The target is a type II toxin-antitoxin system VapC family toxin from an unclassified Sphingomonas.

Target sequence: MFYLDASAAVAAIAQEVHSEAMWQWLDEHAVDPILCSGWTGTEVASALSIKVRTGAYSMEDRVVAWNNWRRLRDASLADIAVIPEHFETATRFLDRPDLGLRAGDALHIAIAESGGLRLVTFDTQMADAALQLGVPVEAL

Starting nanobody, numbered sequentially along the chain: QVQLQESGGGLVQAGGSLRLSCAASGSFIKYGMMGWYRQAPGKQREFVAISLMRGTDYAGSVKGRFTISRDNAKNTVYLQMNSLEPEDTAVYYCNVTYGVKAYWGQGTQVTVSA

Predicted structure:
């Protein structure tokens, strides 16, 4: 079973450098359970907002991308609930400054760890930290 | 540029079946979100069904009666329409979304007689 972070989710719904790899991966795992969380959704919304602010997207482009996310989520992904224990676990991960984790990245790793899920991410720093924490990472 | 060609529309009695096809051109189209919309006279175009890169979604009014499928080798999406009702009468449009760009076919008429 797999868990998507924001970089994977954005690659799935937008045209970015990693998008073709992500689309191929989704096709190859068409029958496998793939999860996201409310945190994934929040970070997708944030990434699309940034694309508008930087001029990469118009407001209309953002609407299309957000609708693509909603359709993908509702038809194709399962949800894992974010619970207080995830924040406690993420805080413990951040006790290791050598990992270079940011709070949002630590939360994704904590969610994946709690579900025994394989992390799907294009963020190499998050991937490296997850492996050091014993959380498996999908090769993309 | 993606080009879309619908076929398979026609006249059918209520309770009957039709299968719509939409052939698409483009080297990257197999990764697109491909779907069907419809527009009855005097109404707004409405969502019918979509085949995502993973999974499918349907409008509530067609769920259980219509089935979308795709053949990536042929760059073709299909809409199997069973148990057709007169309210299904509309022009059916193929749609492909790749990134933020949407591409539309010319439409095919489906008419369901009582």
């Amino acid at each position: 079973m797999f868990y998507l972070d924001a970089s994977a989710a954005v690659a799935a719904i937008a045209q970015e450098v990693h998008s073709e790899a992500m689309w191929q991966w989704l096709d190859e795992h068409a029958v496998d359970p793939i999860l996201c969380s409310g945190w994934t959704g929040t970070e997708v919304a944030s990434a699309l907002s940034i694309k508008v602010r930087t001029g990469a997207y118009s407001m209309e482009d953002r609407v299309v991308a957000w609708n693509n996310w909603r359709r993908l989520r509702d038809a194709s992904l399962a949800d894992i609930a974010v619970i207080p224990e995830h924040f406690e676990t993420a805080t413990r991960f951040l006790d290791r400054p050598d990992l270079g984790l940011r709070a949002g990245d630590a939360l994704h790793i904590a969610i994946a760890e709690s579900g025994g899920l394989r992390l799907v991410t294009f963020d190499t720093q998050m991937a490296d930290a997850a492996l050091q924490l014993g959380v498996p990472v999908e090769a993309l | 540029q993606v080009q879309l060609q619908e076929s398979g529309g026609g006249l059918v009695q209520a309770g009957g079946s039709l299968r719509l096809s939409c052939a698409a051109s483009g080297s990257f189209i197999k990764y697109g979100m491909m779907g069907w919309y419809r527009q009855a006279p005097g109404k707004q175009r409405e969502f019918v069904a979509i085949s995502l890169m993973r999974g499918t979604d349907y409008a509530g009014s067609v769920k259980g009666r219509f089935t979308i499928s795709r053949d990536n080798a042929k760059n073709t999406v299909y809409l199997q329409m069973n148990s057709l009702e007169p309210e299904d009468t509309a022009v059916y449009y193929c749609n492909v979304t790749y990134g933020v760009k949407a591409y539309w076919g010319q439409g095919t008429q489906v008419t369901v007689s009582a």

Nothing here has been measured; all structures and all effects on binding are a model's predictions.

With p.Thr97Val, the nanobody likely ranks alongside the parent sequence in predicted binding. Threonine at this CDR3 position only grazes target Val64 and Asn68, and valine, which has a methyl in place of the hydroxyl, does the same. The parent sequence, meaning the best design so far, keeps Thr97.

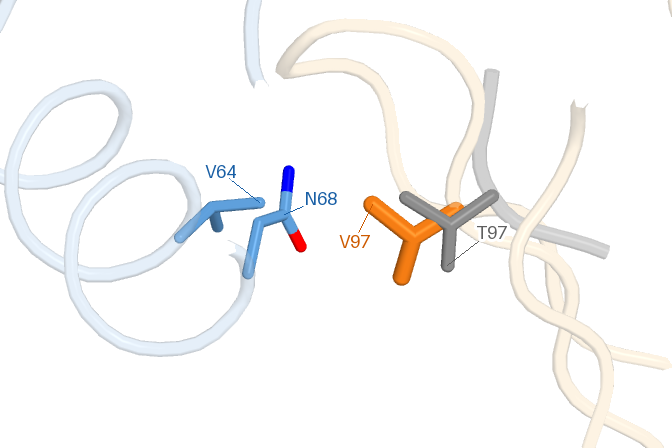
Close-up of p.Thr97Val, with the old side chain in gray, the new one in orange, and target Val64 and Asn68 in blue. Throughout, dashed lines are the polar contacts of just the one model drawn; the text goes by what most predictions agree on, which may be fewer bonds.

A first look at p.Leu52Val suggests that it helps predicted binding greatly. In CDR2, leucine lies against target Arg71 and Ala75, while the shorter valine keeps Ala75. Binder Arg54 gains contact with target Leu26 but loses a backbone hydrogen bond to Ser76, and binder Asp57 comes near the like-charged target Asp74. These contacts do not readily explain so large a gain, though a compact side chain may seat the loop better against the helix. Val52 joins the parent sequence.

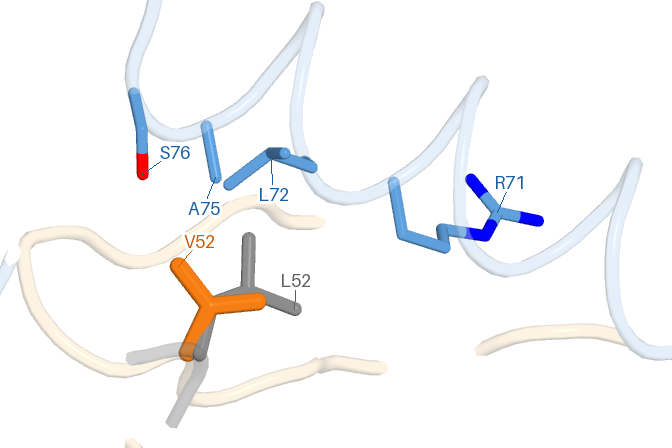
Binder p.Leu52Val beside target Arg71, Leu72, Ala75 and Ser76.

In terms of modelled binding, p.Val100Lys makes the nanobody far inferior to the parent sequence. The CDR3 valine rests against target Tyr57, Asp61 and Ala65, whereas the mutant cannot be placed reliably on the target. A long, charged side chain may not fit a site that suits a small hydrophobic one, even with an aspartate nearby. Val100 stays.

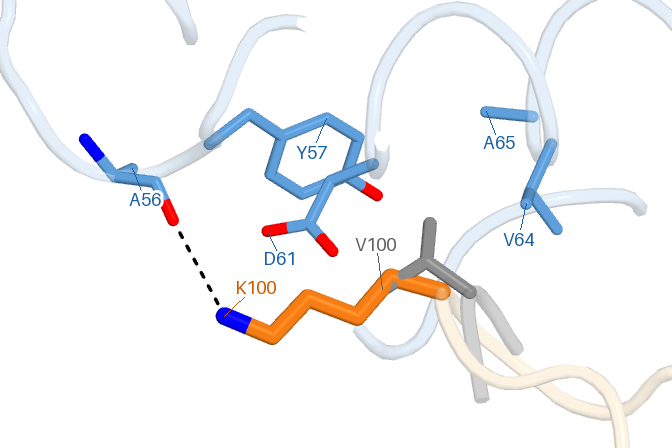
Binder p.Val100Lys among target Ala56, Tyr57, Asp61, Val64 and Ala65.

With p.Met33Phe, the nanobody is expected to rank above the parent sequence as a binder. Methionine in CDR1 contacts target Asn68; phenylalanine keeps that contact and also reaches Arg71 and Leu72. Binder Val100 picks up target Val64 as well. The broad, rigid ring plausibly covers this helix face better than a flexible chain does. Phe33 is carried forward.

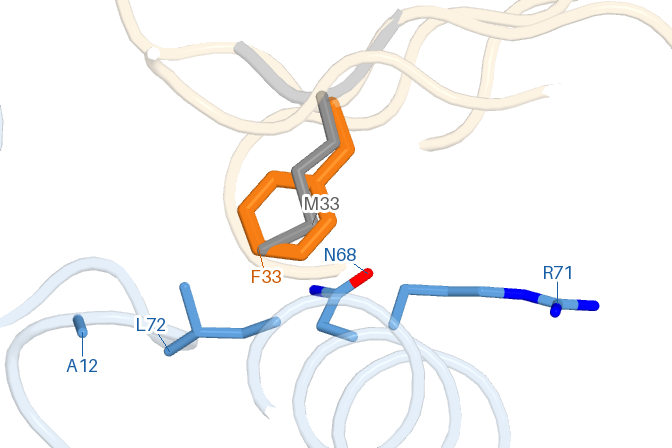
Binder p.Met33Phe with target Ala12, Asn68, Arg71 and Leu72.

At a glance, p.Asp57Leu seems neutral for predicted binding. The CDR2 aspartate touches target Ala75 and sits close to the negative charge of Asp74. Leucine removes that pairing of like charges and lies against target Arg71, Asp74 and Ala75. Since the tidier contacts bring no advantage, the repulsion may cost little here. The parent sequence keeps Asp57.

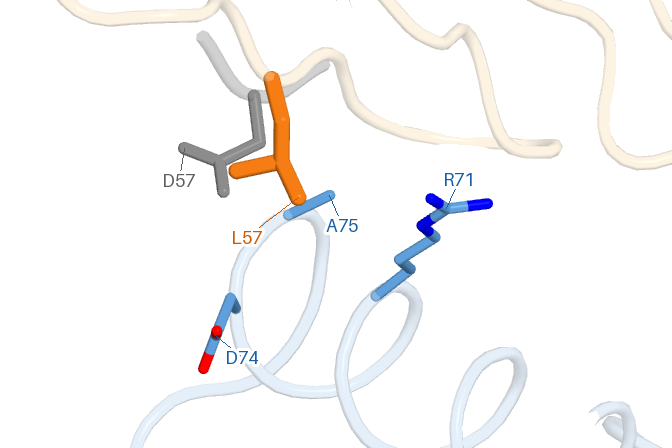
Binder p.Asp57Leu next to target Arg71, Asp74 and Ala75.

For binding the target, p.Tyr31Lys is predicted to be inferior to the parent sequence. The CDR1 tyrosine leans on target Trp23 and Gln24. Lysine still touches Trp23 and forms a salt bridge with target Glu20, but gives up Gln24. The charge pair apparently cannot replace what an aromatic ring offers this surface, and Tyr31 remains.

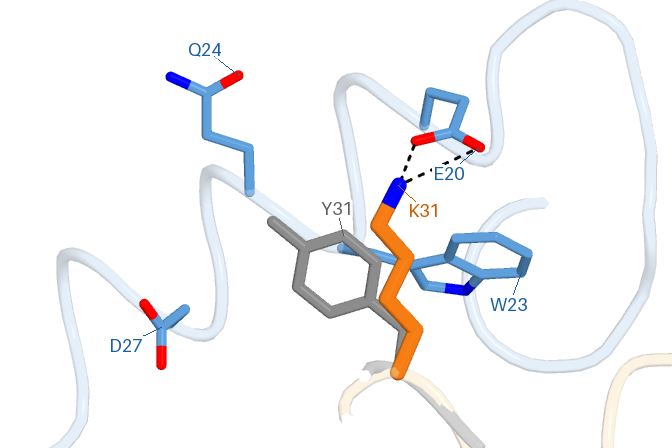
Binder p.Tyr31Lys with target Glu20, Trp23, Gln24 and Asp27.

With p.Asp57Lys, the nanobody likely falls below the parent sequence in computed binding. Reversing the charge creates a salt bridge with target Asp74, but the contact with Ala75 goes. Target Arg71 also gains a hydrogen bond from binder Tyr37 while losing its packing against binder Phe47. The lost packing may outweigh the new polar interactions. The mutation is dropped.

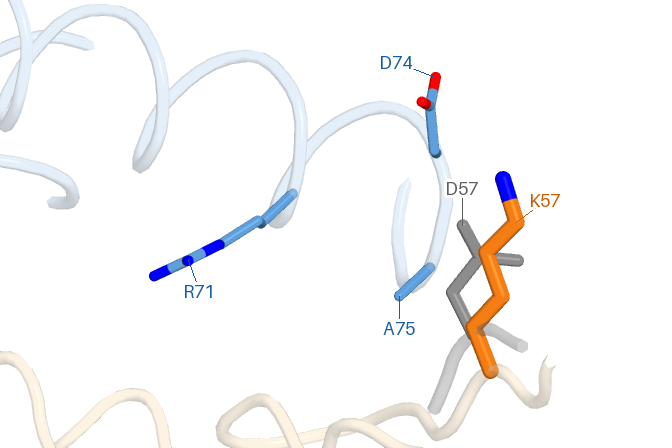
Binder p.Asp57Lys beside target Arg71, Asp74 and Ala75.

A quick check of p.Val52Phe suggests that it hurts predicted binding. In the current parent model, valine only brushes target Leu72, Ala75 and Ser76. Phenylalanine makes fuller contact, with target Arg71 and Ala75, but binder Phe33 loses Arg71 and Leu72, and binder Asp57 is no longer close to target Asp74. The two rings may compete for the same stretch of helix. Val52 is retained.

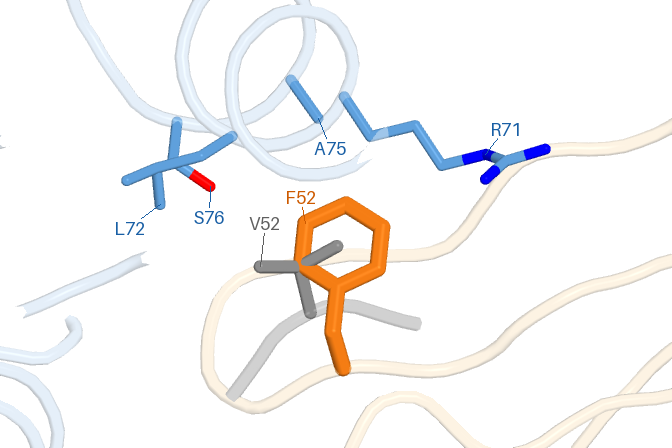
Binder p.Val52Phe with target Arg71, Leu72, Ala75 and Ser76.

In terms of predicted binding, p.Tyr31Leu leaves the nanobody inferior to the parent sequence. Leucine holds on to target Trp23 but not Gln24. Elsewhere, binder Val52 gains a backbone hydrogen bond to target Ser76, and binder Phe47 parts from target Arg71. Hydrophobicity alone seems insufficient at position 31, so tyrosine stays.

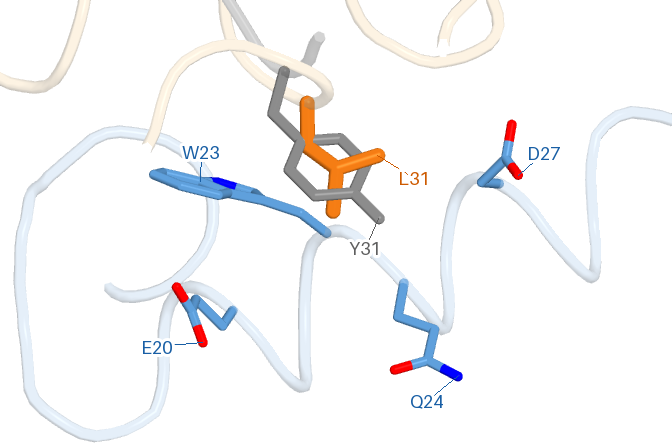
Binder p.Tyr31Leu near target Glu20, Trp23, Gln24 and Asp27.

With p.Tyr31Val, the mutant is predicted to rank below the parent sequence as a binder. Valine makes no lasting contact with the target, probably because it is too short to reach Trp23 and Gln24 as tyrosine does. A new hydrogen bond between binder Tyr98 and target Gln15 does not appear to compensate. The mutation is not kept.

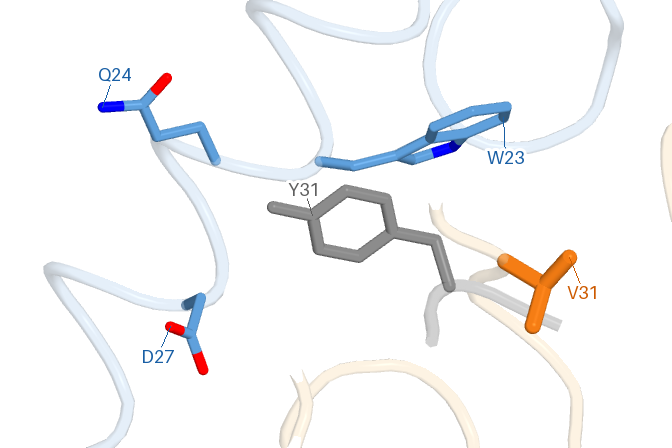
Binder p.Tyr31Val with target Trp23, Gln24 and Asp27.

On a first reading, p.Gly55Asn seems to help modelled binding. The CDR2 glycine hardly meets target Ala75 and Ser76. Asparagine fits against both and against Ala30, forming hydrogen bonds to Ser76 and the Ala30 backbone. Binder Tyr37 gains a hydrogen bond to target Asn67, while target Asp27 gains packing from binder Met53 and a hydrogen bond to its backbone from binder Arg54. Binder Phe33 and Val100 lose target Arg71 and Val64, respectively. The amide plausibly helps by bridging a target loop and helix. Asn55 enters the parent sequence.

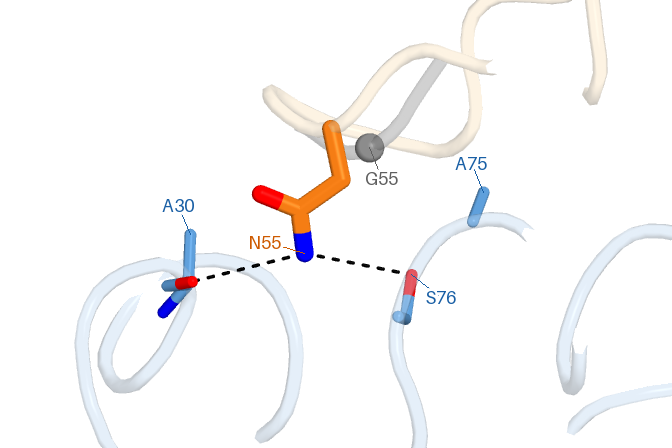
Binder p.Gly55Asn beside target Ala30, Ala75 and Ser76.

As a binder, the p.Val52Pro mutant is expected to be far inferior to the parent sequence. Valine now sits against target Leu72 and Ala75, but with proline no dependable bound arrangement emerges. Proline restricts the backbone and removes its amide hydrogen, which could distort CDR2. Val52 stays.

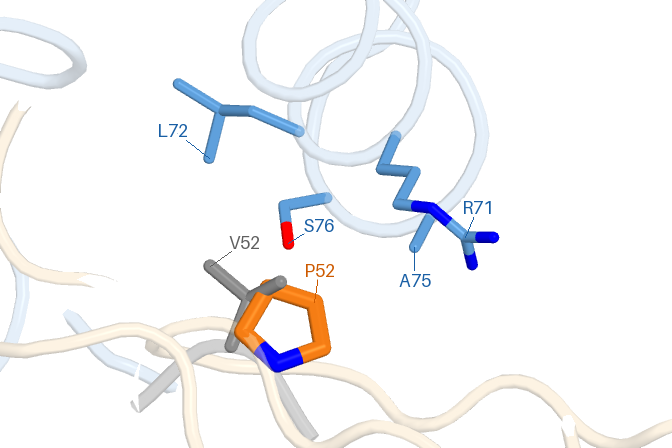
Binder p.Val52Pro with target Arg71, Leu72, Ala75 and Ser76.

With p.Tyr31Lys, now on the Asn55 background, the nanobody likely ranks below the parent sequence in predicted binding. Tyrosine covers target Trp23, Gln24 and Asp27; lysine keeps Trp23 and again pairs with Glu20. Binder Phe33 regains target Arg71 and binder Tyr98 hydrogen-bonds to target Gln15, but binder Met53 loses target Asp27 and binder Thr97 loses a hydrogen bond to target Asn68. The repeated result supports a preference for the ring, and Tyr31 is kept.

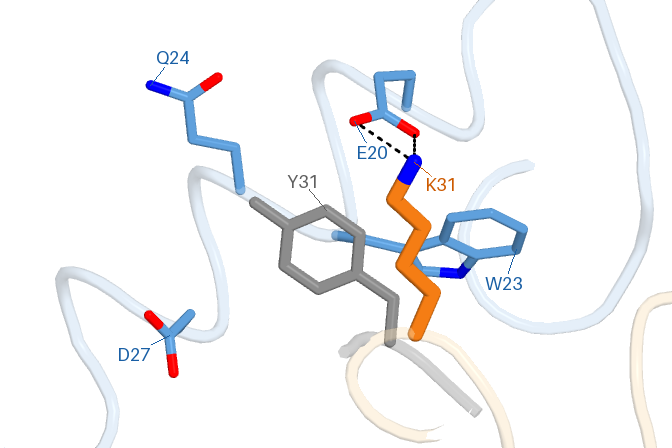
Binder p.Tyr31Lys beside target Glu20, Trp23, Gln24 and Asp27.

A brief look at p.Arg54Gln suggests no real change in predicted binding. The CDR2 arginine forms a salt bridge with target Asp27, hydrogen-bonds to its backbone and touches Ala30. Glutamine preserves the backbone bond and the Ala30 contact, and replaces the salt bridge with a hydrogen bond. The positive charge therefore looks dispensable, but with no gain, Arg54 remains.

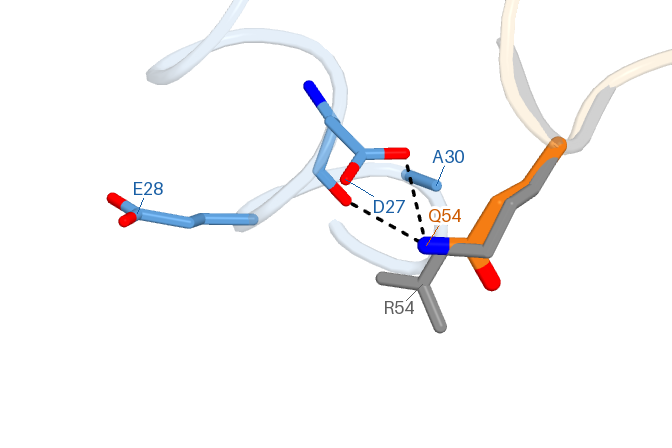
Binder p.Arg54Gln with target Asp27, Glu28 and Ala30.

In terms of computed binding, p.Tyr98Leu puts the nanobody on par with the parent sequence. The CDR3 tyrosine meets target Gln15 and Trp23, whereas leucine meets only Trp23, and binder Val100 loses target Ala65. Hydrophobic contact with the tryptophan may be what matters most at this position. Tyr98 is left in place.

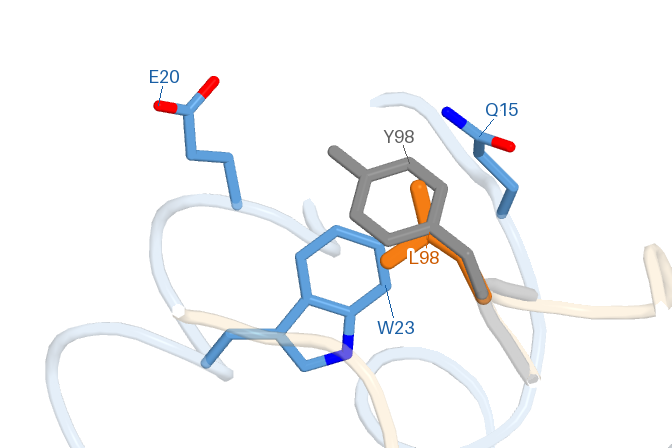
Binder p.Tyr98Leu near target Gln15, Glu20 and Trp23.

With p.Ala102Glu, the nanobody is predicted to rank above the parent sequence as a binder. Both alanine and glutamate at this CDR3 position lie against target Val64, and no new salt bridge or hydrogen bond appears, so the contacts leave the gain unexplained. Glu102 is carried forward.

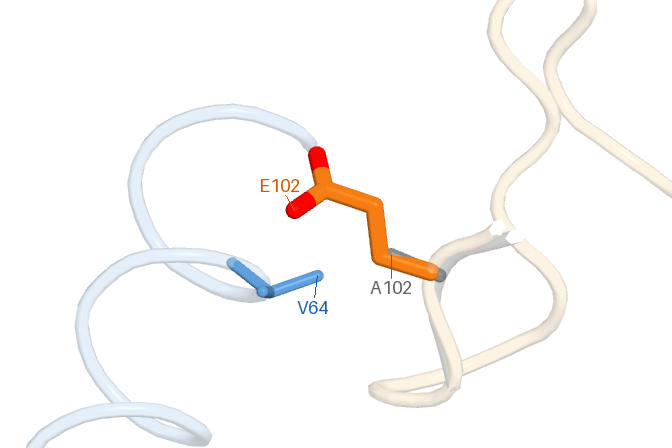
Binder p.Ala102Glu next to target Val64.

At first sight, p.Arg54Asn seems to hurt modelled binding. Asparagine hydrogen-bonds to target Asp27, but lacks arginine's salt bridge, its bond to the Asp27 backbone and its packing against Asp27 and Ala30. Because the equally uncharged glutamine is tolerated, shorter reach is a likelier cause than lost charge. Arg54 stays.

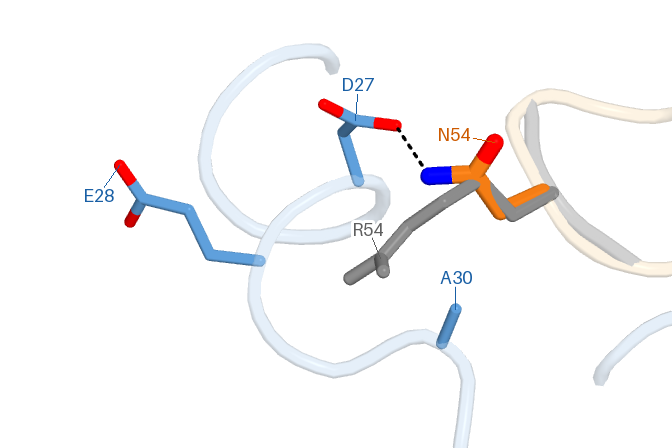
Binder p.Arg54Asn beside target Asp27, Glu28 and Ala30.

For binding the target, p.Val52Gly is predicted to be far inferior to the parent sequence. Valine nestles against target Arg71, Leu72 and Ala75, while the glycine mutant has no trustworthy placement on the target. Removing the side chain probably leaves a gap and loosens the loop. The mutation is discarded.

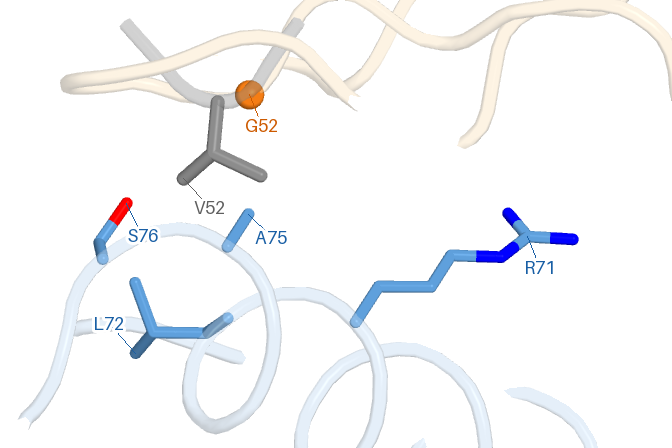
Binder p.Val52Gly with target Arg71, Leu72, Ala75 and Ser76.

The best design overall is p.Met33Phe + p.Leu52Val + p.Gly55Asn + p.Ala102Glu. It is predicted to bind far better than the starting nanobody, and its interface is modelled with confidence.

Final sequence: QVQLQESGGGLVQAGGSLRLSCAASGSFIKYGFMGWYRQAPGKQREFVAISVMRNTDYAGSVKGRFTISRDNAKNTVYLQMNSLEPEDTAVYYCNVTYGVKEYWGQGTQVTVSA

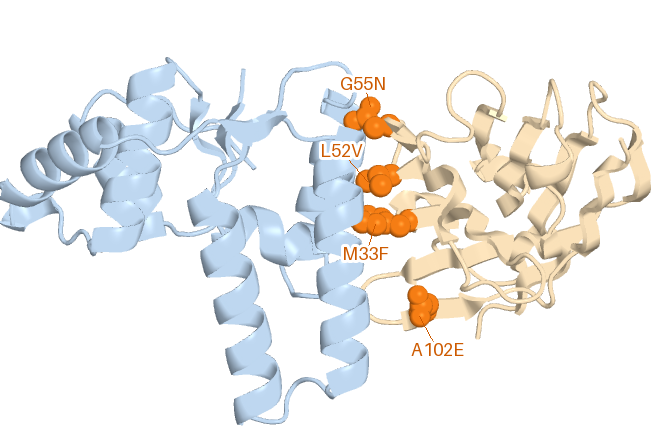
The whole final complex, with the target in pale blue, the binder in pale orange and the side chains that differ from the start as orange spheres.

The predictions favor a binder that fits closely along the target helix from Val64 to Ser76. Binder position 52 is particularly sensitive: compact valine does best, leucine and phenylalanine seem too bulky, and proline and glycine are strongly disfavored. Phenylalanine at binder 33 covers target Asn68 and Leu72, and asparagine at binder 55 links target Ser76 to Ala30. Binder Tyr37, Phe47, Ile50 and Gly99 also contact this helix, though no mutant tests them.

Around target Trp23 and Asp27, the models prefer tyrosine at binder 31 to lysine, leucine or valine, while binder 98 accepts tyrosine or leucine. Binder 54 appears to need a polar side chain long enough to reach the target's Asp27 backbone and Ala30, such as arginine or glutamine. In CDR3, valine is much preferred to lysine at 100, threonine and valine serve equally at 97, and glutamate is favored over alanine at 102 for reasons the contacts do not show.

The predictions argue against adding lysine merely because a target acid is close: it lowers expected binding at binder positions 31, 57 and 100, even where a salt bridge forms. They favor side chains of suitable size and reach that preserve their neighbors' packing.